A nanobody against the epsilon subunit of bacterial F0F1 ATP synthase

The target, subunit epsilon: MQLAIWLPHRLLVKAPCQKVMADSTEGAFTLLPRHIDCVARLVPGILLYLQDGQEHLVAVDEGVLVKCGDEVRVATRQAVLGGDLGELRDRIDREFLARDEWERKVRSAAARLESSLVRRFLEFSKTA

The starting nanobody: QVQLQESGGGLVQAGGSLRLSCAASGTDLRDAPMGWYRQAPGKQREWVAGILFLDITYYADFVKGRFTISRDNAKNTVFLQMNSLKPEDTAVYYCNRITDEEDEEELPWGKGTQVTVSS

Co-folded model of the target and the binder:
Amino acid sequence: MQLAIWLPHRLLVKAPCQKVMADSTEGAFTLLPRHIDCVARLVPGILLYLQDGQEHLVAVDEGVLVKCGDEVRVATRQAVLGGDLGELRDRIDREFLARDEWERKVRSAAARLESSLVRRFLEFSKTA
Amino acid sequence: QVQLQESGGGLVQAGGSLRLSCAASGTDLRDAPMGWYRQAPGKQREWVAGILFLDITYYADFVKGRFTISRDNAKNTVFLQMNSLKPEDTAVYYCNRITDEEDEEELPWGKGTQVTVSS
């Protein structure tokens, strides 16, 4: 399984992985290589990926995650690599969750994206 | 030989519109992460807009809803619709693939397309 994390203007992470864990609007979830294809709206939180038996942590802002076959792709406006869990949680609290004005702008864009995702997901479910 | 060809620029009055095109030869842009950039005289090239997987789009703050990035995979082409143009938008506009800053195999930049907005 391949993970790619995209910021608006650059690729942040490109790594082979055996597992991805993240927080969505529907709750925390885990992706393994055999997991069905899916689209999820991410909330600010910790994304974990397993590479070569080692866990890697990434603080991610609101965004979109797509699993399509062996590929997992994430688009998010902000993400921070490295540090331990405590450092990343502190960064999420200070930098992602505490920005009221930026949050309002992101919520507007995410609302449009959420509607598009829901529409595509419903159409996908109907063809099943 | 990879080439990017920007077109659609020109002279337009403030408040006007232009549609830029970015066509590629020698490489496949289908579903690739692509961006538009601009460079005014004496300034560094700056990111304007990006289009990622599932046509997820992002824009620089100065765009303020005036520009729309899109693509047509069948034509191997990316577009930038620019509305409500201002004199500040005067620049040469470029397209390129969005990649890692240091580890990327950057596509050769095209010549760009000049956009000139008169007051």

The site lay on the target's strands and adjoining loops. The binder's CDR2 covered a largely nonpolar patch around target V64, V66 and A75, while binder P33, W47 and I98 met the target between W6 and R10. Numbering runs sequentially along each chain and follows no antibody scheme. All structures and outcomes were computed, with no measured affinities behind them.

The first step made the replacements F53→W and Y59→R. F53 had rested on target W6, V66 and R73 through A75, while Y59 grazed target R77. The pair was predicted to weaken binding and was dropped. Tryptophan kept the same partners, arginine found no lasting one, and binder L54 and D100 gained contacts, so the interface offered no clear explanation.

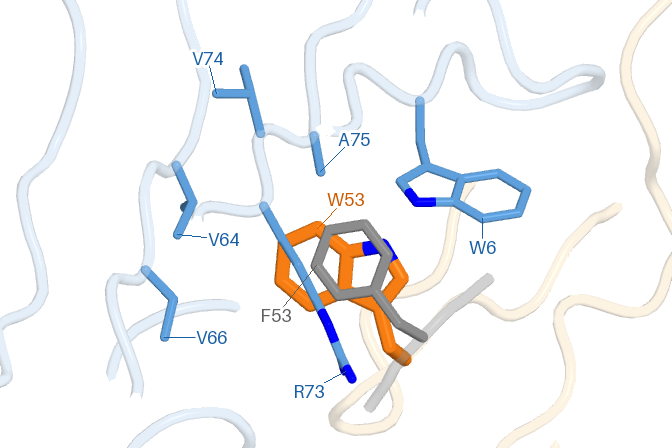
F53→W, with the old side chain gray, the new one orange and target residues, including W6, V66 and R73, blue. Each close-up shows one of several predicted models, with close polar atoms joined by dashes; a bond that most other predictions lack is treated as absent in the text.

The second step combined L52→F, I56→V, Y58→F and D100→E. On the target, L52 had brushed W6, L7 and A75, I56 had covered V64 and A75, Y58 had met P8 and R77, and D100 had skimmed L11. Predicted binding strengthened, and this became the current lead. F52 settled against target W6, P8 and A75, and F58 added target A75 and T76. V56 kept target V64, and E100 reached target L11. Fuller nonpolar packing probably helped, though no single replacement could be credited.

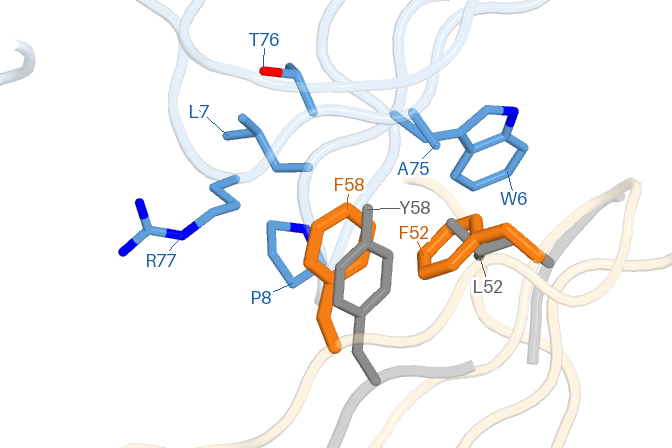
Y58→F and L52→F beside target W6, P8, A75, T76 and R77.

Next came P33→V and L54→R. P33 had lain against target W6, and L54 among target V66, L117, F121 and F124, with a backbone hydrogen bond to target R120. Binding was predicted to weaken sharply, and the lead stood. No reliable pose emerged. A charge would plausibly be costly among those hydrophobic residues, but losing the proline may also have mattered.

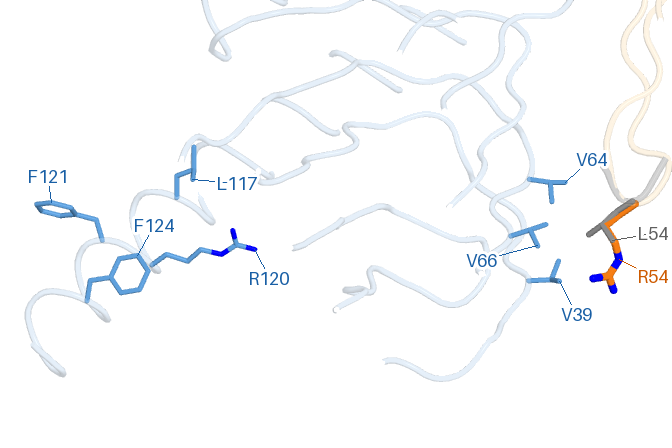
L54→R among target V66, L117, R120, F121 and F124.

The fourth step tried R30→Q and D31→G in CDR1, where R30 had no lasting partner and D31 touched target F124. These replacements were predicted to weaken binding and were discarded. Neither new residue held a target contact, and glycine may have made the loop more flexible.

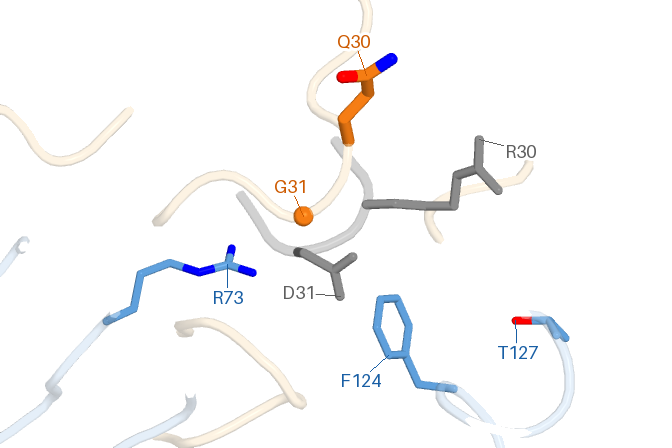
D31→G and R30→Q near target R73, F124 and T127.

F58→W and E100→V followed. F58 had covered target P8 and A75 through R77, and E100 had leaned on target L11. Predicted binding weakened greatly, leaving the lead unchanged. Valine retained its partner, but W58 lacked the contact with target A75, and binder L54 and D55 lost target V66 and R120, respectively. This suggested a shift in CDR2, which either replacement could have caused.

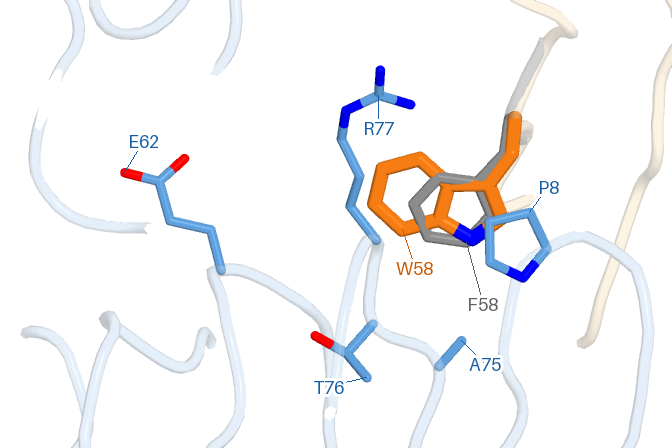
F58→W beside target P8, A75, T76 and R77.

The sixth step joined P33→A, F52→Y, F53→M and L54→F. P33 and F52 had shared target W6, F53 had spanned target V64, V66 and R73 through A75, and L54 had reached the target helix bearing F121. The set was predicted to weaken binding severely and was rejected. No dependable pose remained, perhaps because so much of the close packing changed at once.

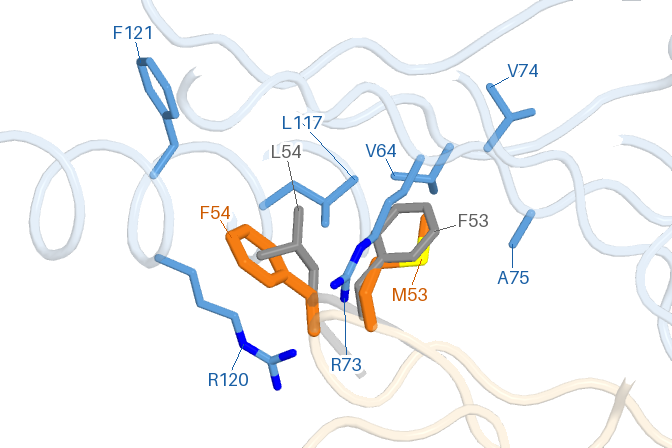
L54→F and F53→M with target V64, R73, A75, L117 and F121.

The seventh step introduced D31→N, L54→F, F58→W and T99→A. On the target, D31 had touched F124, L54 had bridged V66 and the helix, F58 had covered P8 and A75 through R77, and T99 had grazed W6 and L11. Much weaker binding was predicted, so the lead stayed. N31 kept target F124, whereas F54 lost it, along with the hydrogen bond to target R120, and gained target V39. W58 lacked target A75, and A99 made only glancing contacts. A ring at 54 may have fitted poorly, although its effect was not isolated.

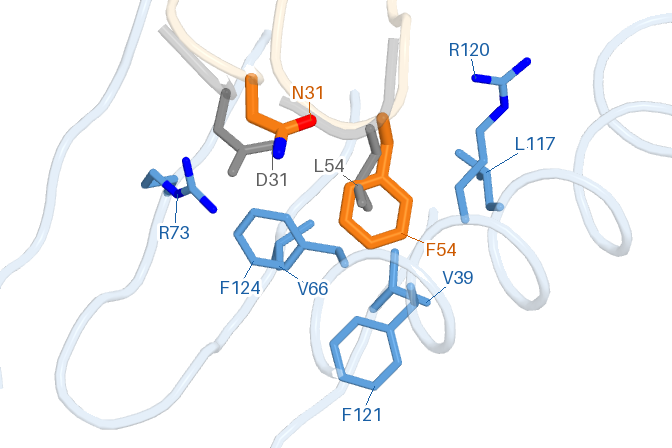
L54→F and D31→N among target V39, V66, R120, F121 and F124.

Then came F52→V, F53→M, V56→I and I98→L. The two rings had together covered target W6, P8 and the strand patch, V56 had met target V64, and I98 target W6 and H9. This combination was predicted to weaken binding markedly and was set aside. The binder could not be placed with confidence, possibly because it had lost two broad aromatic surfaces.

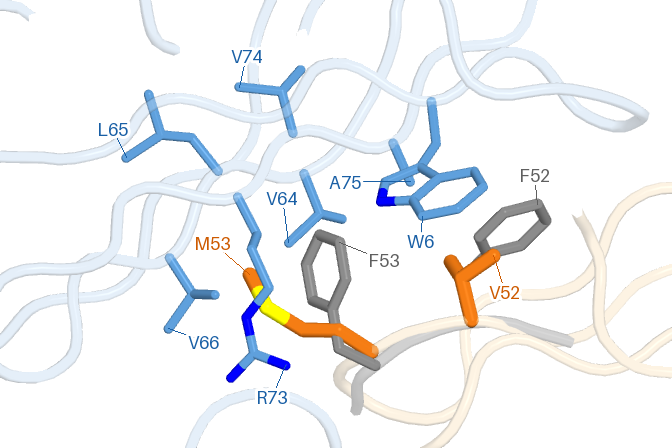
F53→M and F52→V, overlaid on the lead's pose, with target W6, V64, V66 and A75.

The ninth step made R30→Y, F52→V, V56→L and I98→W. R30 had no steady partner, while on the target F52 had touched W6, P8 and A75, V56 had touched V64, and I98 had met W6 and H9. Predicted binding weakened steeply, and the lead held. Without a trustworthy pose, a gap at 52 or crowding at 98 could only be conjectured.

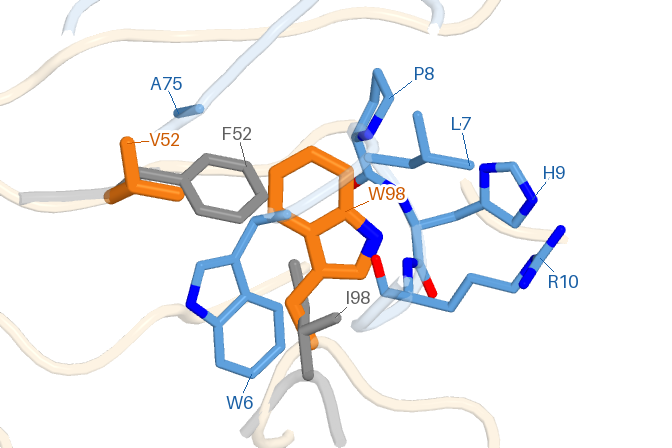
I98→W and F52→V, superimposed on the lead's pose, near target W6, P8, H9 and A75.

The tenth step paired D31→N with T99→P. D31 had rested on target F124, and T99 had only brushed target W6 and L11. The pair was predicted to strengthen binding and entered the current lead. N31 merely grazed its partner, but P99 formed a backbone hydrogen bond to target W6. Target K14 gained a backbone hydrogen bond with binder E100 and a salt bridge with binder E101. Binder F53 regained target W6 as I98 left it, and E100 left target L11. Proline restricts the backbone and may have set CDR3 against the target's strands, though it was not tested alone.

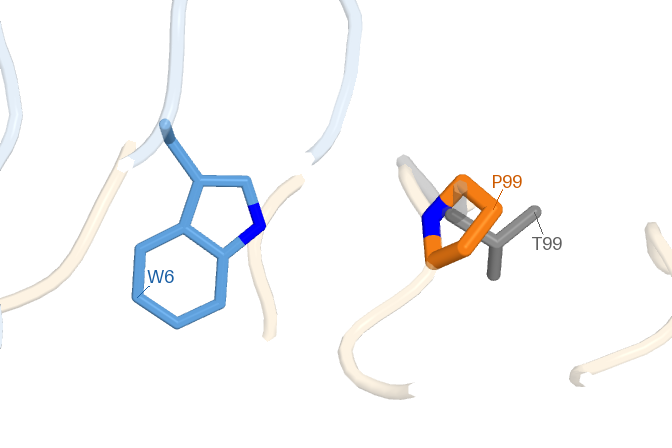
T99→P beside target W6.

G50→L and E100→Q were tried next. G50 had scarcely reached target P8, and E100 had engaged target W6 and K14. Binding was predicted to weaken greatly, and neither was kept. Q100 preserved both contacts, while L50 pressed on target P8, which lost its packing with binder F52 and F58 and its hydrogen bond with binder W47. The added bulk probably displaced these partners, although the lost charge could have contributed.

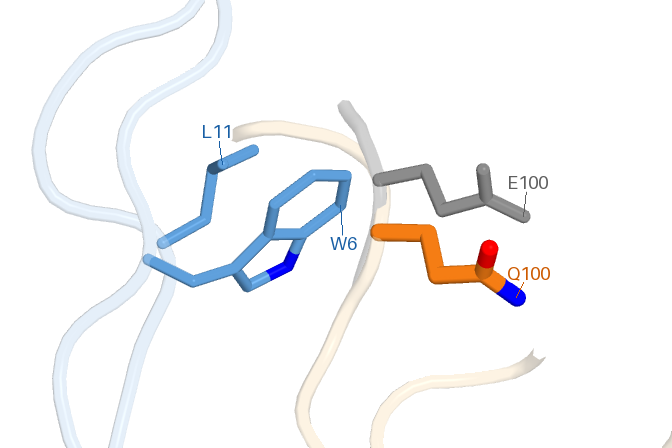
E100→Q near target W6 and L11.

The twelfth step brought F52→W, L54→Y, V56→F and F58→L. F52 and F58 had shared target P8 and A75, L54 had joined target V66 to the helix, and V56 had touched target V64. The predicted weakening was large, and the lead remained. W52 and F56 kept their partners, but Y54 retained only target V66, and L58 exchanged target P8 for G63. Binder Y37 took over contacts with target P8 and H9 from W47. The larger rings may have pushed the binder away from the helix.

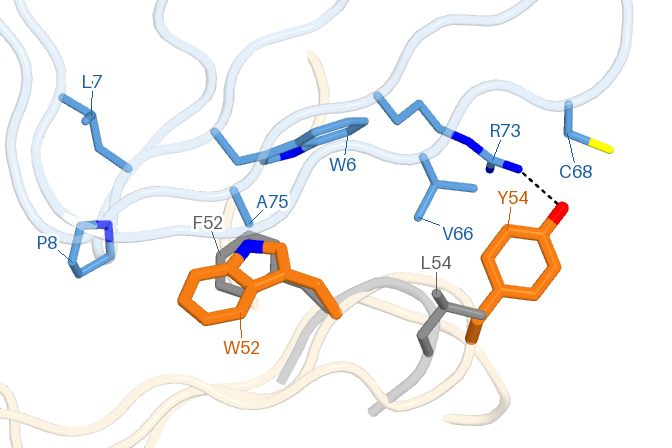
L54→Y and F52→W with target W6, P8, V66, R73 and A75.

The thirteenth step coupled F58→W with E102→L. F58 had lain over target P8 and A75 through R77, and E102 had skimmed target L11 and K14. Together they were predicted to strengthen binding, giving a new lead. W58 kept all those partners and added target E62 and G63, while L102 settled on target L11 and K14. Leucine plausibly suited the nonpolar parts of those side chains. Since W58 had also appeared in two rejected designs, its own contribution remained uncertain.

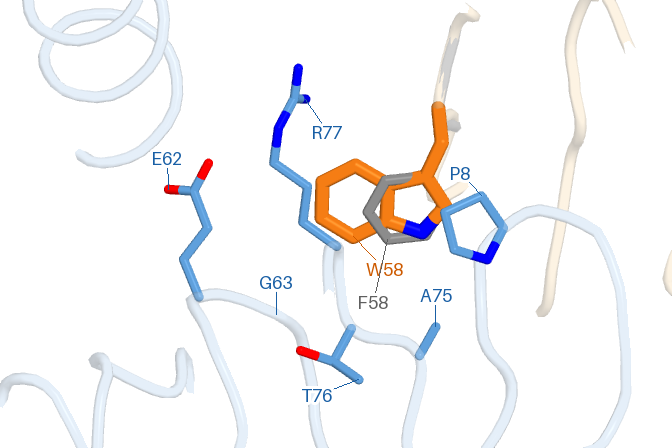
F58→W beside target P8, E62, G63, A75, T76 and R77.

Another step combined F52→Y, W58→Q, I98→L and P99→Y. Both rings had contacted target P8 and A75, I98 had met target H9 and R10, and P99 had hydrogen-bonded to target W6. Far weaker binding was predicted, and the set was dropped. No reliable pose resulted. More polar groups on the nonpolar patch and a freer CDR3 were both possible causes.

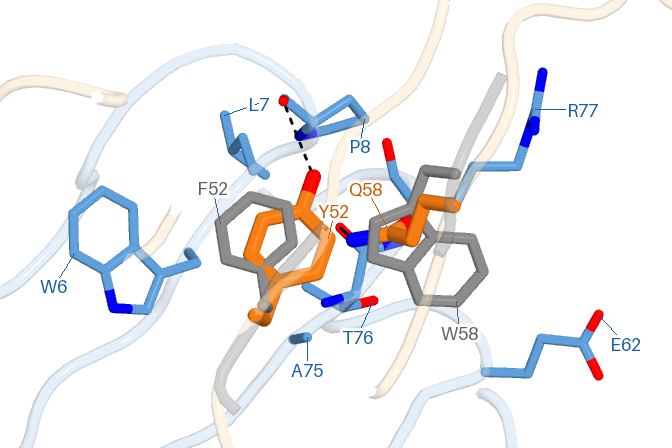
W58→Q and F52→Y near target W6, P8, E62, A75 and R77.

The fifteenth step made F53→L and W58→E. F53 had spanned target W6 and the strand patch, and W58 target P8, E62, G63 and A75 through R77. These replacements were predicted to weaken binding drastically, and the lead was retained. The pose was uncertain, but lost ring surface and an acid near target E62 were plausible liabilities.

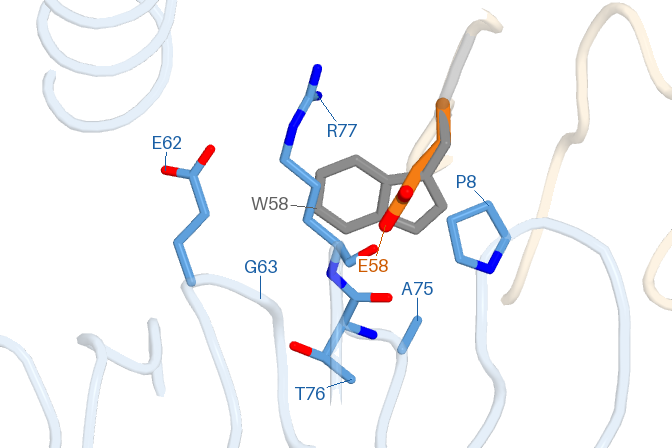
W58→E, laid onto the lead's pose, with target P8, E62 and R77.

The best design came from the thirteenth step and was predicted to bind far more strongly than the start. It carried D31→N, L52→F, I56→V, Y58→W, T99→P, D100→E and E102→L.

Its sequence: QVQLQESGGGLVQAGGSLRLSCAASGTDLRNAPMGWYRQAPGKQREWVAGIFFLDVTWYADFVKGRFTISRDNAKNTVFLQMNSLKPEDTAVYYCNRIPEELDEEELPWGKGTQVTVSS

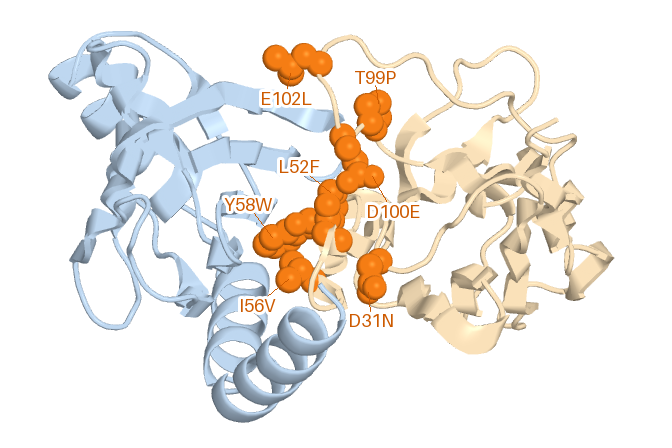
The final complex, with the target pale blue, the binder pale orange and side chains that differ from the start as orange spheres.

The predictions favored a closely fitted hydrophobic CDR2: phenylalanines at 52 and 53 over target W6 and A75, leucine at 54 against the helix, valine at 56 on target V64, and phenylalanine or, in the final setting, tryptophan at 58. In CDR3 they favored isoleucine at 98, proline at 99, glutamates at 100 and 101 near target K14, and leucine at 102. Binder P33 and W47 supported the interface at target W6 and P8, and binder D61 formed a salt bridge with target R77. They disfavored combinations that put bulk at 50, a charge or ring at 54, glycine at 31 or a polar, nonaromatic residue at 58, or that replaced F52 or F53. Because every step changed several residues, these preferences remained inferences about individual positions.